# Nanobody variants against an Imm1 family immunity protein

The target is an Imm1 family immunity protein from Allokutzneria.

Target sequence: MTINVAWQTRHTGAWTTTRVEIGDPADIPAMLQRLETEQGLDATAVHLDRPRIAPHDHPDHDLRFGVRRRDGGCVGAIFFADTAGSWVTLGEGPEEGPVYAEMEFPARCEVSLNQLEGALIEFLRTRQRPTTVDWQPIE

Starting nanobody, numbered sequentially along the chain: QVQLVETGGGLVQPGGSLRLSCTASGFRLFFLINTWYRQAPGKQRELVAVIDIALDIQNYTDSVRGRFTISRDNTKNMVYLQMNSLKPEDTAVYYCNVFGSGSWGQGTQVTVSS

Predicted starting complex, target first:
Amino acid sequence: MTINVAWQTRHTGAWTTTRVEIGDPADIPAMLQRLETEQGLDATAVHLDRPRIAPHDHPDHDLRFGVRRRDGGCVGAIFFADTAGSWVTLGEGPEEGPVYAEMEFPARCEVSLNQLEGALIEFLRTRQRPTTVDWQPIE
Amino acid sequence: QVQLVETGGGLVQPGGSLRLSCTASGFRLFFLINTWYRQAPGKQRELVAVIDIALDIQNYTDSVRGRFTISRDNTKNMVYLQMNSLKPEDTAVYYCNVFGSGSWGQGTQVTVSS
């Protein structure tokens, strides 16, 4: 099982895209640390073992995520969409929606770093929307 | 509700250029926006362009390949469709979207006529 992860960073007026292929779940914590350190925008993951939709060969799902440092540790959030719907993690504040490297997520979406790691490891293993976190639907 | 907002359409002569812009309001859906569609009068809506940064894909329907470019600008929270060498057959209402979504914005009218 393999996922491709990508995010973008701004350097001196230009944008750089980082892309990482992950097959080993042990690499997910290091990837998240790198994302947080670089302040990457638009972090996304595509599962390579899910089907592509013809004729433009695009994924049948969308997963976006963020991680940020907060008092005494990191927190994160996940957005997930497929043909059945769209959801974001349900967790703690803020009520105004957290910002992950200038990306705003919905209110009350934040989960612990351990929950974020566990959810992404589950996505890698199962190809499915993770069950180890709670979700709120996005209408 | 998710609201998709397309702008940048207009009337242009054949051979001209336009740049369409797309964003979303509310929850920051601009980072999910990855497609442009168009719909000419009396025709079905068709997928024109797709971008996926994780797969490093930028792909287009054959009739626009080499003339249209999809791109993103995270600084402005915008997704763009740069349209060059426009032809009368490009006349349509253009929509951005998240692939697989059933929700559509108002679109932006592009008219190419001499």

Every structure and every binding outcome below is computed; no laboratory measurement of affinity supports any of them.

## 1. F31L

The first variant changes Phe31, in CDR1 of the nanobody, to leucine. In the starting design, the backbone of Phe31 hydrogen-bonds to the target's Arg64, while its side chain has no notable contact of its own.

Predicted binding is improved, so F31L becomes the running best. Leu31 no longer makes the backbone hydrogen bond, but its side chain now rests against the target's Phe79. The likely reason is that an apolar side chain gains by covering an aromatic one.

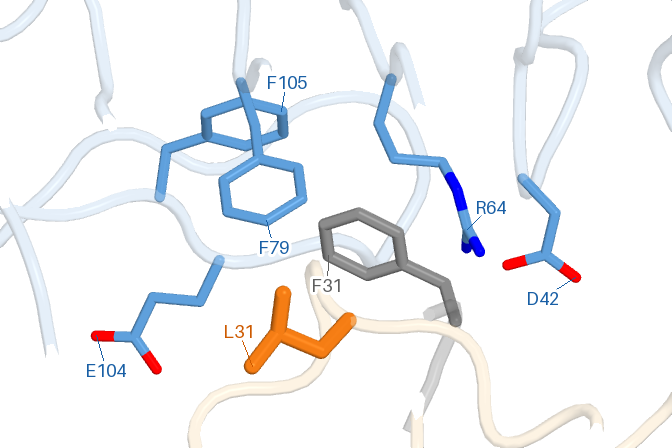
Close-up of F31L, with the old side chain in gray, the new one in orange and the target's Asp42, Arg64, Phe79, Glu104 and Phe105 in blue. Dashes in these pictures mark polar contacts in a single prediction; the discussion ignores those that don't recur across predictions.

## 2. L29S + L55F

This variant carries two mutations. Leu29, in CDR1, makes only marginal contact with the target's Glu102, Met103 and Glu104. Leu55, in CDR2, sits against the target's Val46, Arg52 and Pro59. They become serine and phenylalanine.

The pair is predicted to be strongly deleterious, and the running best stays as it was. The model does not settle on a reliable placement for the variant, so there are no new contacts to interpret. Nor can the loss be assigned to either mutation from this result alone.

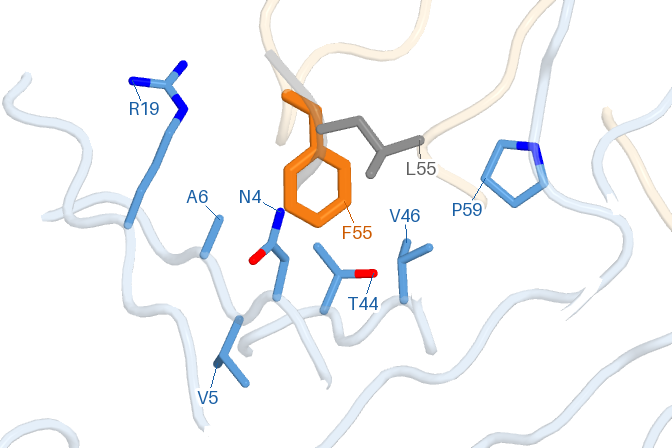
Close-up of L55F, with the target's Asn4, Val5, Ala6, Arg19, Thr44, Val46 and Pro59.

## 3. F30H + L55D

Phe30, in CDR1, lies against the target's Phe79, Phe105, Pro106 and Ile138, and shares a backbone-to-backbone hydrogen bond with Glu104. Here it becomes histidine, while Leu55, described above, becomes aspartate.

By the score this variant is far inferior to the running best, which is kept. Again the predicted placement is too uncertain to read contacts from. A plausible reason is that both mutations put polar or charged groups where apolar side chains had been covering largely apolar surface, though their shares cannot be separated.

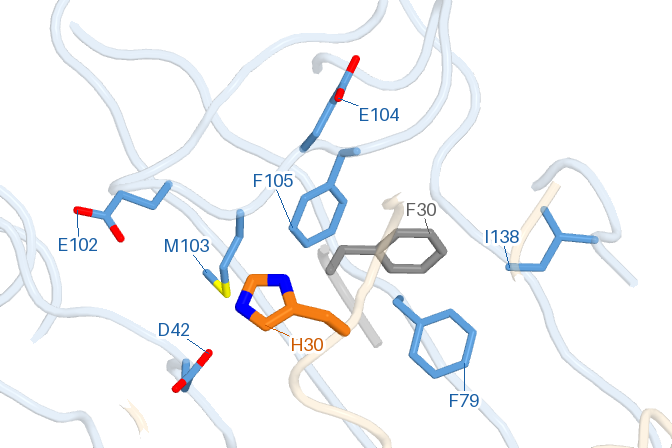
Close-up of F30H, laid onto the earlier design's pose, with the target's Asp42, Phe79, Glu102, Met103, Glu104, Phe105 and Ile138.

## 4. L31Y + L32S

Two neighbors in CDR1 change together. Leu31, from the first trial, touches the target's Phe79. Leu32 lies against the target's Asp42 and Arg64. They become tyrosine and serine.

The variant comes out ahead in the prediction and is the new running best. Tyr31 keeps the contact with Phe79 and adds a hydrogen bond to the target's Ser86. Ser32 hydrogen-bonds to Asp62 and Arg64 through its side chain, and to Asp62 through its backbone as well. Three backbone hydrogen bonds elsewhere, from Leu47, Ile53 and Ala54, disappear. The gain probably reflects polar groups meeting polar and charged partners, but the two mutations share the credit.

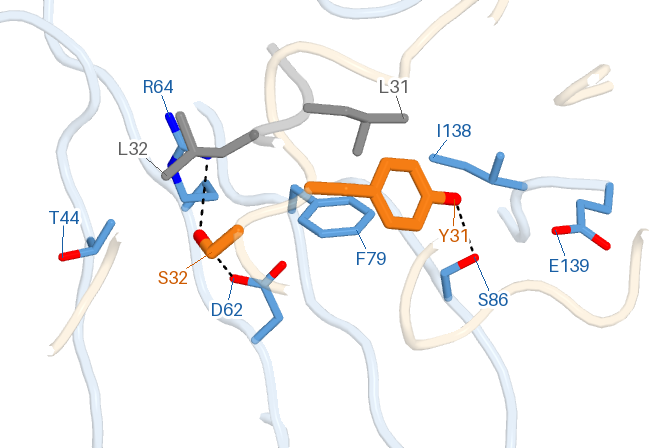
Close-up of L31Y and L32S, with the target's Thr44, Asp62, Arg64, Phe79, Ser86, Ile138 and Glu139.

## 5. L55F

This variant tests a single mutation. In the current pose, Leu55 of CDR2 nestles against the target's Asn4, Val46 and Pro59, and phenylalanine replaces it.

The mutation is expected to reduce affinity greatly, and it is not carried forward. Phe55 actually touches more residues: Asn4, Val5, Ala6, Thr44 and Val46. However, it gives up Pro59, and the nanobody's Asp52 loses its contact with Pro59 too. The larger ring may fit poorly here and disturb its surroundings; the number of neighbors clearly does not explain the result.

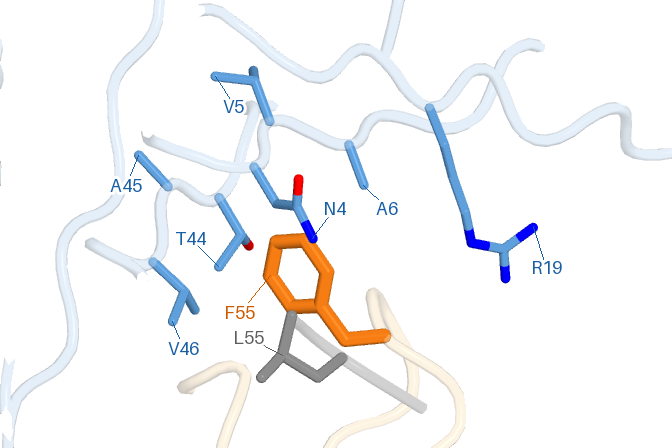
Close-up of L55F in this variant, with the target's Asn4, Val5, Ala6, Arg19, Thr44, Ala45 and Val46.

## 6. F30L + G100F

Phe30 of CDR1 now contacts the target's Arg64, Phe79 and Met103, with a backbone hydrogen bond to Arg64. Gly100, in CDR3, offers only a backbone hydrogen bond to the target's Ser86. The mutations make them leucine and phenylalanine.

Predicted binding is improved, and this pair becomes the running best. Leu30 keeps its backbone hydrogen bond and touches Phe79, Met103 and Phe105. Phe100 spreads over Asp60, His61, Asp62, Ala81, Asp82 and Thr83, taking over some contacts that Phe99 gives up. A large aromatic side chain where there was none is a likely source of the gain, although F30L was not tested separately.

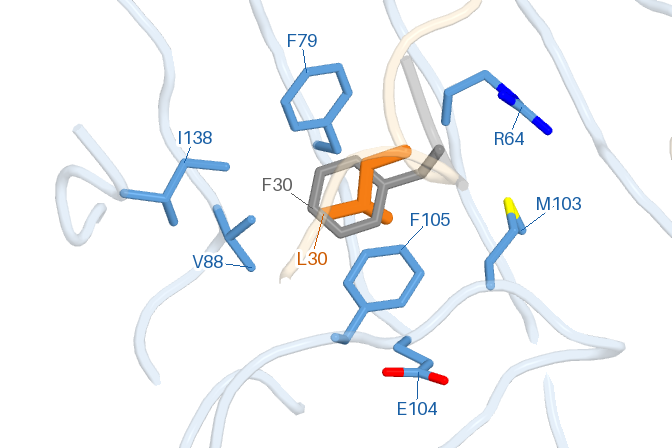
Close-up of F30L, with the target's Arg64, Phe79, Val88, Met103, Glu104, Phe105 and Ile138.

## 7. L30V + S101F

Leu30 holds the contacts just described. Ser101, in CDR3, hydrogen-bonds to the target's Glu139. This variant turns them into valine and phenylalanine.

It comes out behind in the prediction, so the running best is retained. Val30 still reaches Phe79 and Phe105 but loses Met103 and the backbone hydrogen bond to Arg64. Phe101 makes only slight contact with Glu139. The shorter valine covers less, and a phenylalanine side chain cannot hydrogen-bond to an acid as serine can; either change could contribute.

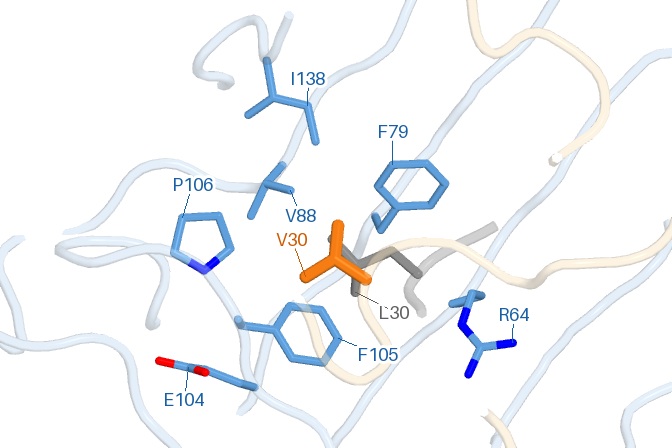
Close-up of L30V, with the target's Arg64, Phe79, Val88, Glu104, Phe105, Pro106 and Ile138.

## 8. L55F + F99G

L55F returns, now in the running best, where Leu55 again touches the target's Asn4, Val46 and Pro59. It is joined by a mutation of Phe99 in CDR3, which lies against the target's Ile53 and His58 and becomes glycine.

Predicted binding is sharply reduced, and neither mutation is kept. Phe55 meets Asn4, Ala6 and Val46 but not Pro59, and Gly99 has no lasting contact with the target. Phe100 reaches Ile53, which may replace only part of what Phe99 supplied. Since L55F was strongly unfavorable alone in an earlier background, the added cost of losing Phe99 remains unclear.

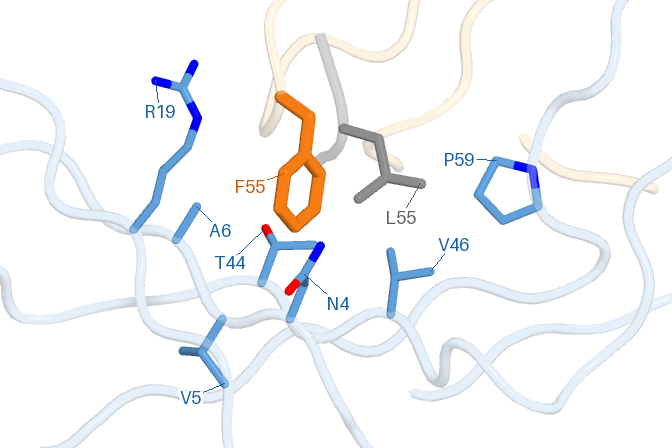
Close-up of L55F alongside F99G, with the target's Asn4, Val5, Ala6, Arg19, Thr44, Val46 and Pro59.

## 9. I53V + L55F

Ile53, in CDR2 of the nanobody, grazes the target's Arg19 and Arg64. It becomes valine, while Leu55, with its contacts to Asn4, Val46 and Pro59, becomes phenylalanine once more.

This variant is inferior by the score, and the running best stands. Val53 retains just a faint contact with Arg64. Phe55 touches Asn4, Ala6, Thr44 and Val46, again without Pro59, and Asp52 again loses Pro59. The bulk of Phe55 remains the likelier problem. The contacts do not show why the predicted loss is smaller than in the other L55F variants.

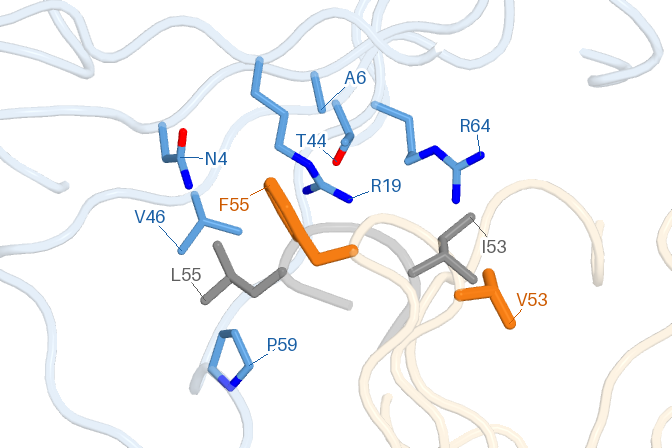
Close-up of L55F and I53V, with the target's Asn4, Ala6, Arg19, Thr44, Val46, Pro59 and Arg64.

## 10. L29V + I33Y

Both mutations fall in CDR1. Leu29 now makes a backbone hydrogen bond to the target's Arg64, and Ile33 sits against the target's His58. They become valine and tyrosine.

The pair is predicted to be highly deleterious and is dropped. Val29 turns to Phe79 and Met103, while Tyr33 keeps His58 and adds Pro59. Meanwhile, Leu30 loses Phe79 and Phe105, and Tyr31 loses its packing against Ser86. One reading is that the bulkier Tyr33 disturbs the rest of CDR1, but L29V could also be responsible.

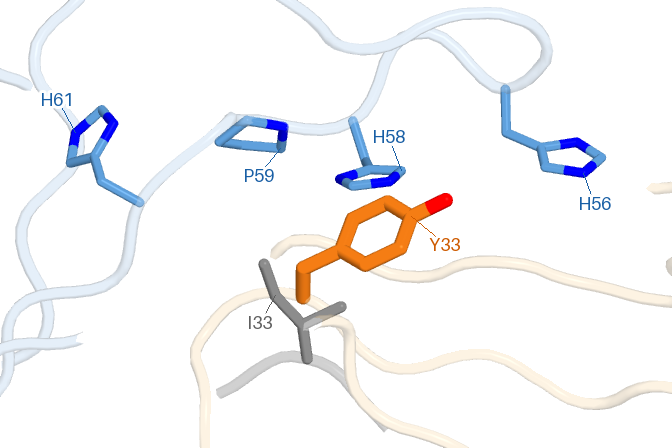
Close-up of I33Y, with the target's His56, His58, Pro59 and His61.

## 11. G26E + L30R

Gly26, at the start of CDR1, has a marginal contact with the target's Glu104. Leu30 touches Phe79, Met103 and Phe105 and hydrogen-bonds to Arg64 through its backbone. The mutations introduce glutamate and arginine.

The variant is expected to reduce affinity, and the running best is unchanged. Glu26 finds no stable partner on the target. Arg30 forms a salt bridge with the target's Asp42 but abandons all of Leu30's listed contacts. The new charge pair probably does not repay the lost apolar packing, though G26E may also contribute.

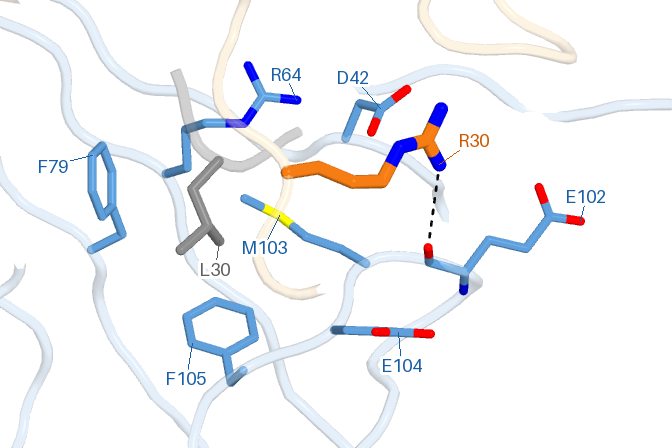
Close-up of L30R, with the target's Asp42, Arg64, Phe79, Glu102, Met103, Glu104 and Phe105.

## 12. L30F + L55Q

Leu30 and Leu55, both with the contacts already given for the running best, become phenylalanine and glutamine.

In the prediction this variant falls far behind, and it is set aside. The whole binding pose shifts. Phe30 now lies against the target's Ala6, Trp7, Gln8 and Thr17, while Gln55 hydrogen-bonds to Asn4 and still touches Val46. Phenylalanine at position 30 was tolerated in earlier running bests, so it is not unsuitable in every background. The contacts do not reveal which mutation drives the shift.

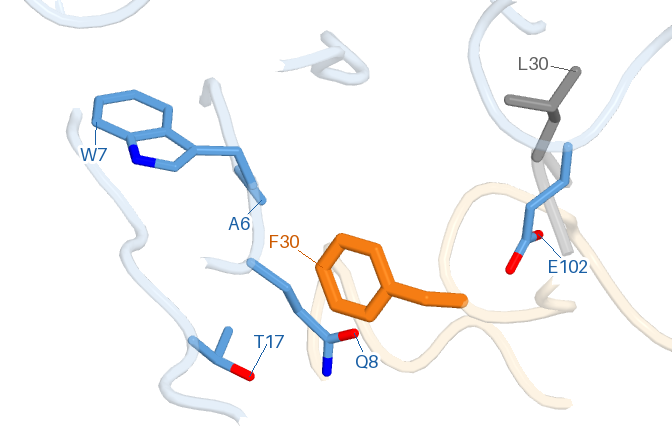
Close-up of L30F, with the old binder laid onto the new pose and the target's Ala6, Trp7, Gln8, Thr17 and Glu102.

## 13. I33S + F100Y

Ile33 of CDR1 rests against the target's His58. Phe100 of CDR3 covers Asp60, His61, Asp62, Ala81, Asp82 and Thr83. This variant gives them hydroxyl-bearing replacements, serine and tyrosine.

Affinity is predicted to drop severely, so the running best remains. The pose shifts here too. Ser33 has only weak contact with His58 and Pro59. Tyr100 keeps most of the old neighbors and adds hydrogen bonds to the backbone of Pro59 and Asp60. The small, polar Ser33 may leave too little packing against His58, but the effect of F100Y cannot be separated.

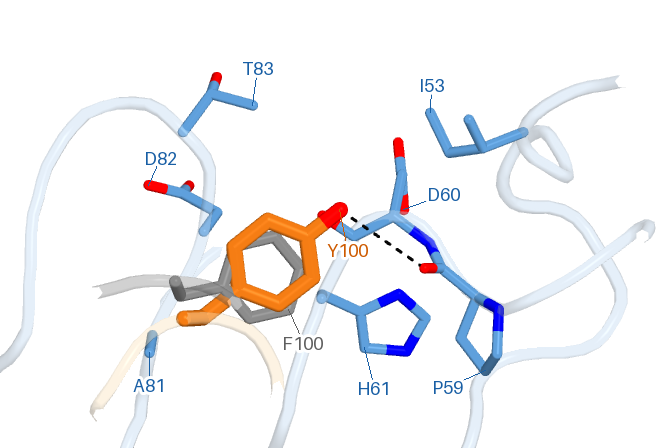
Close-up of F100Y, with the target's Ile53, Pro59, Asp60, His61, Ala81, Asp82 and Thr83.

## 14. L29I + Y31F

Leu29 supplies a backbone hydrogen bond to the target's Arg64. Tyr31 touches Phe79 and Ser86 and hydrogen-bonds to Ser86 and Glu139. They become isoleucine and phenylalanine.

By the score, the variant is far inferior and does not replace the running best. Ile29 moves against Phe79, Met103 and Phe105, whereas Phe31 has no steady contact with the target. Removing tyrosine's hydroxyl removes its means of hydrogen bonding, a likely part of the loss, with L29I as a possible second cause.

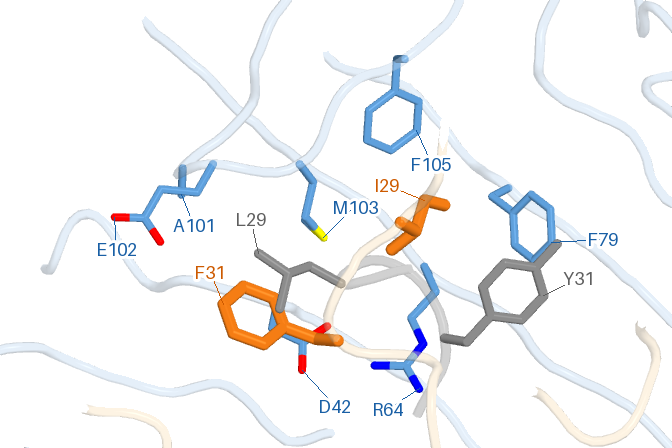
Close-up of Y31F and L29I, with the old binder laid onto the new pose and the target's Asp42, Arg64, Phe79, Ala101, Glu102, Met103 and Phe105.

## 15. I33W

A single mutation replaces Ile33, the CDR1 residue beside the target's His58, with tryptophan.

It is predicted to be strongly deleterious, and the running best is kept. Trp33 touches His58 and Pro59 and hydrogen-bonds to the backbone of His61. Yet Tyr31 loses its contact with Ser86 and its hydrogen bond to Glu139. Tryptophan is much larger than isoleucine, so it may gain local contacts at its neighbors' expense.

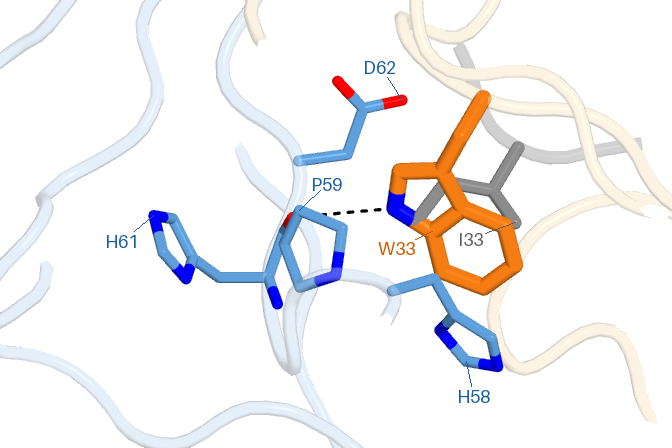
Close-up of I33W, with the target's His58, Pro59, His61 and Asp62.

## The best design

The overall best is the variant from trial 6. Relative to the start it carries F30L, F31Y, L32S and G100F, and its predicted binding is far better.

Final nanobody: QVQLVETGGGLVQPGGSLRLSCTASGFRLLYSINTWYRQAPGKQRELVAVIDIALDIQNYTDSVRGRFTISRDNTKNMVYLQMNSLKPEDTAVYYCNVFFSGSWGQGTQVTVSS

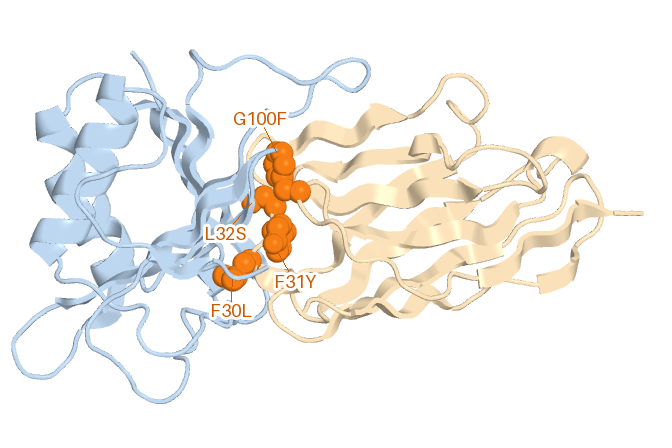
The whole final complex, with the target in pale blue, the binder in pale orange and the side chains that differ from the start as orange spheres.

## What this target wants from a binder

The predictions favor a CDR1 that alternates in character. Position 30 wants an apolar side chain of good size against Phe79, Met103 and Phe105: leucine serves best, and the variants with valine or arginine fall behind. Position 31 favors tyrosine, which combines aromatic contact with hydrogen bonds to Ser86 and Glu139. Serine at 32 suits Asp62 and Arg64, though it was tested only alongside L31Y. Position 33 favors isoleucine beside His58; tryptophan alone is much worse, and tyrosine and serine fare badly in pairs.

In CDR2, leucine at 55 is the clearest preference. Phenylalanine loses every time, including alone, and the pairs with aspartate or glutamine also lose. In CDR3, phenylalanine at 100 covers the stretch around Asp60 to Asp62 and Ala81 to Thr83. Phenylalanine at 99 and serine at 101 are worth keeping, though their replacements were tested only in pairs.

What to avoid, on these predictions, is extra bulk at 33 or 55, and charge at 30 in place of apolar packing. More contacts do not guarantee a better prediction: a new side chain can gain neighbors while the residues around it lose theirs.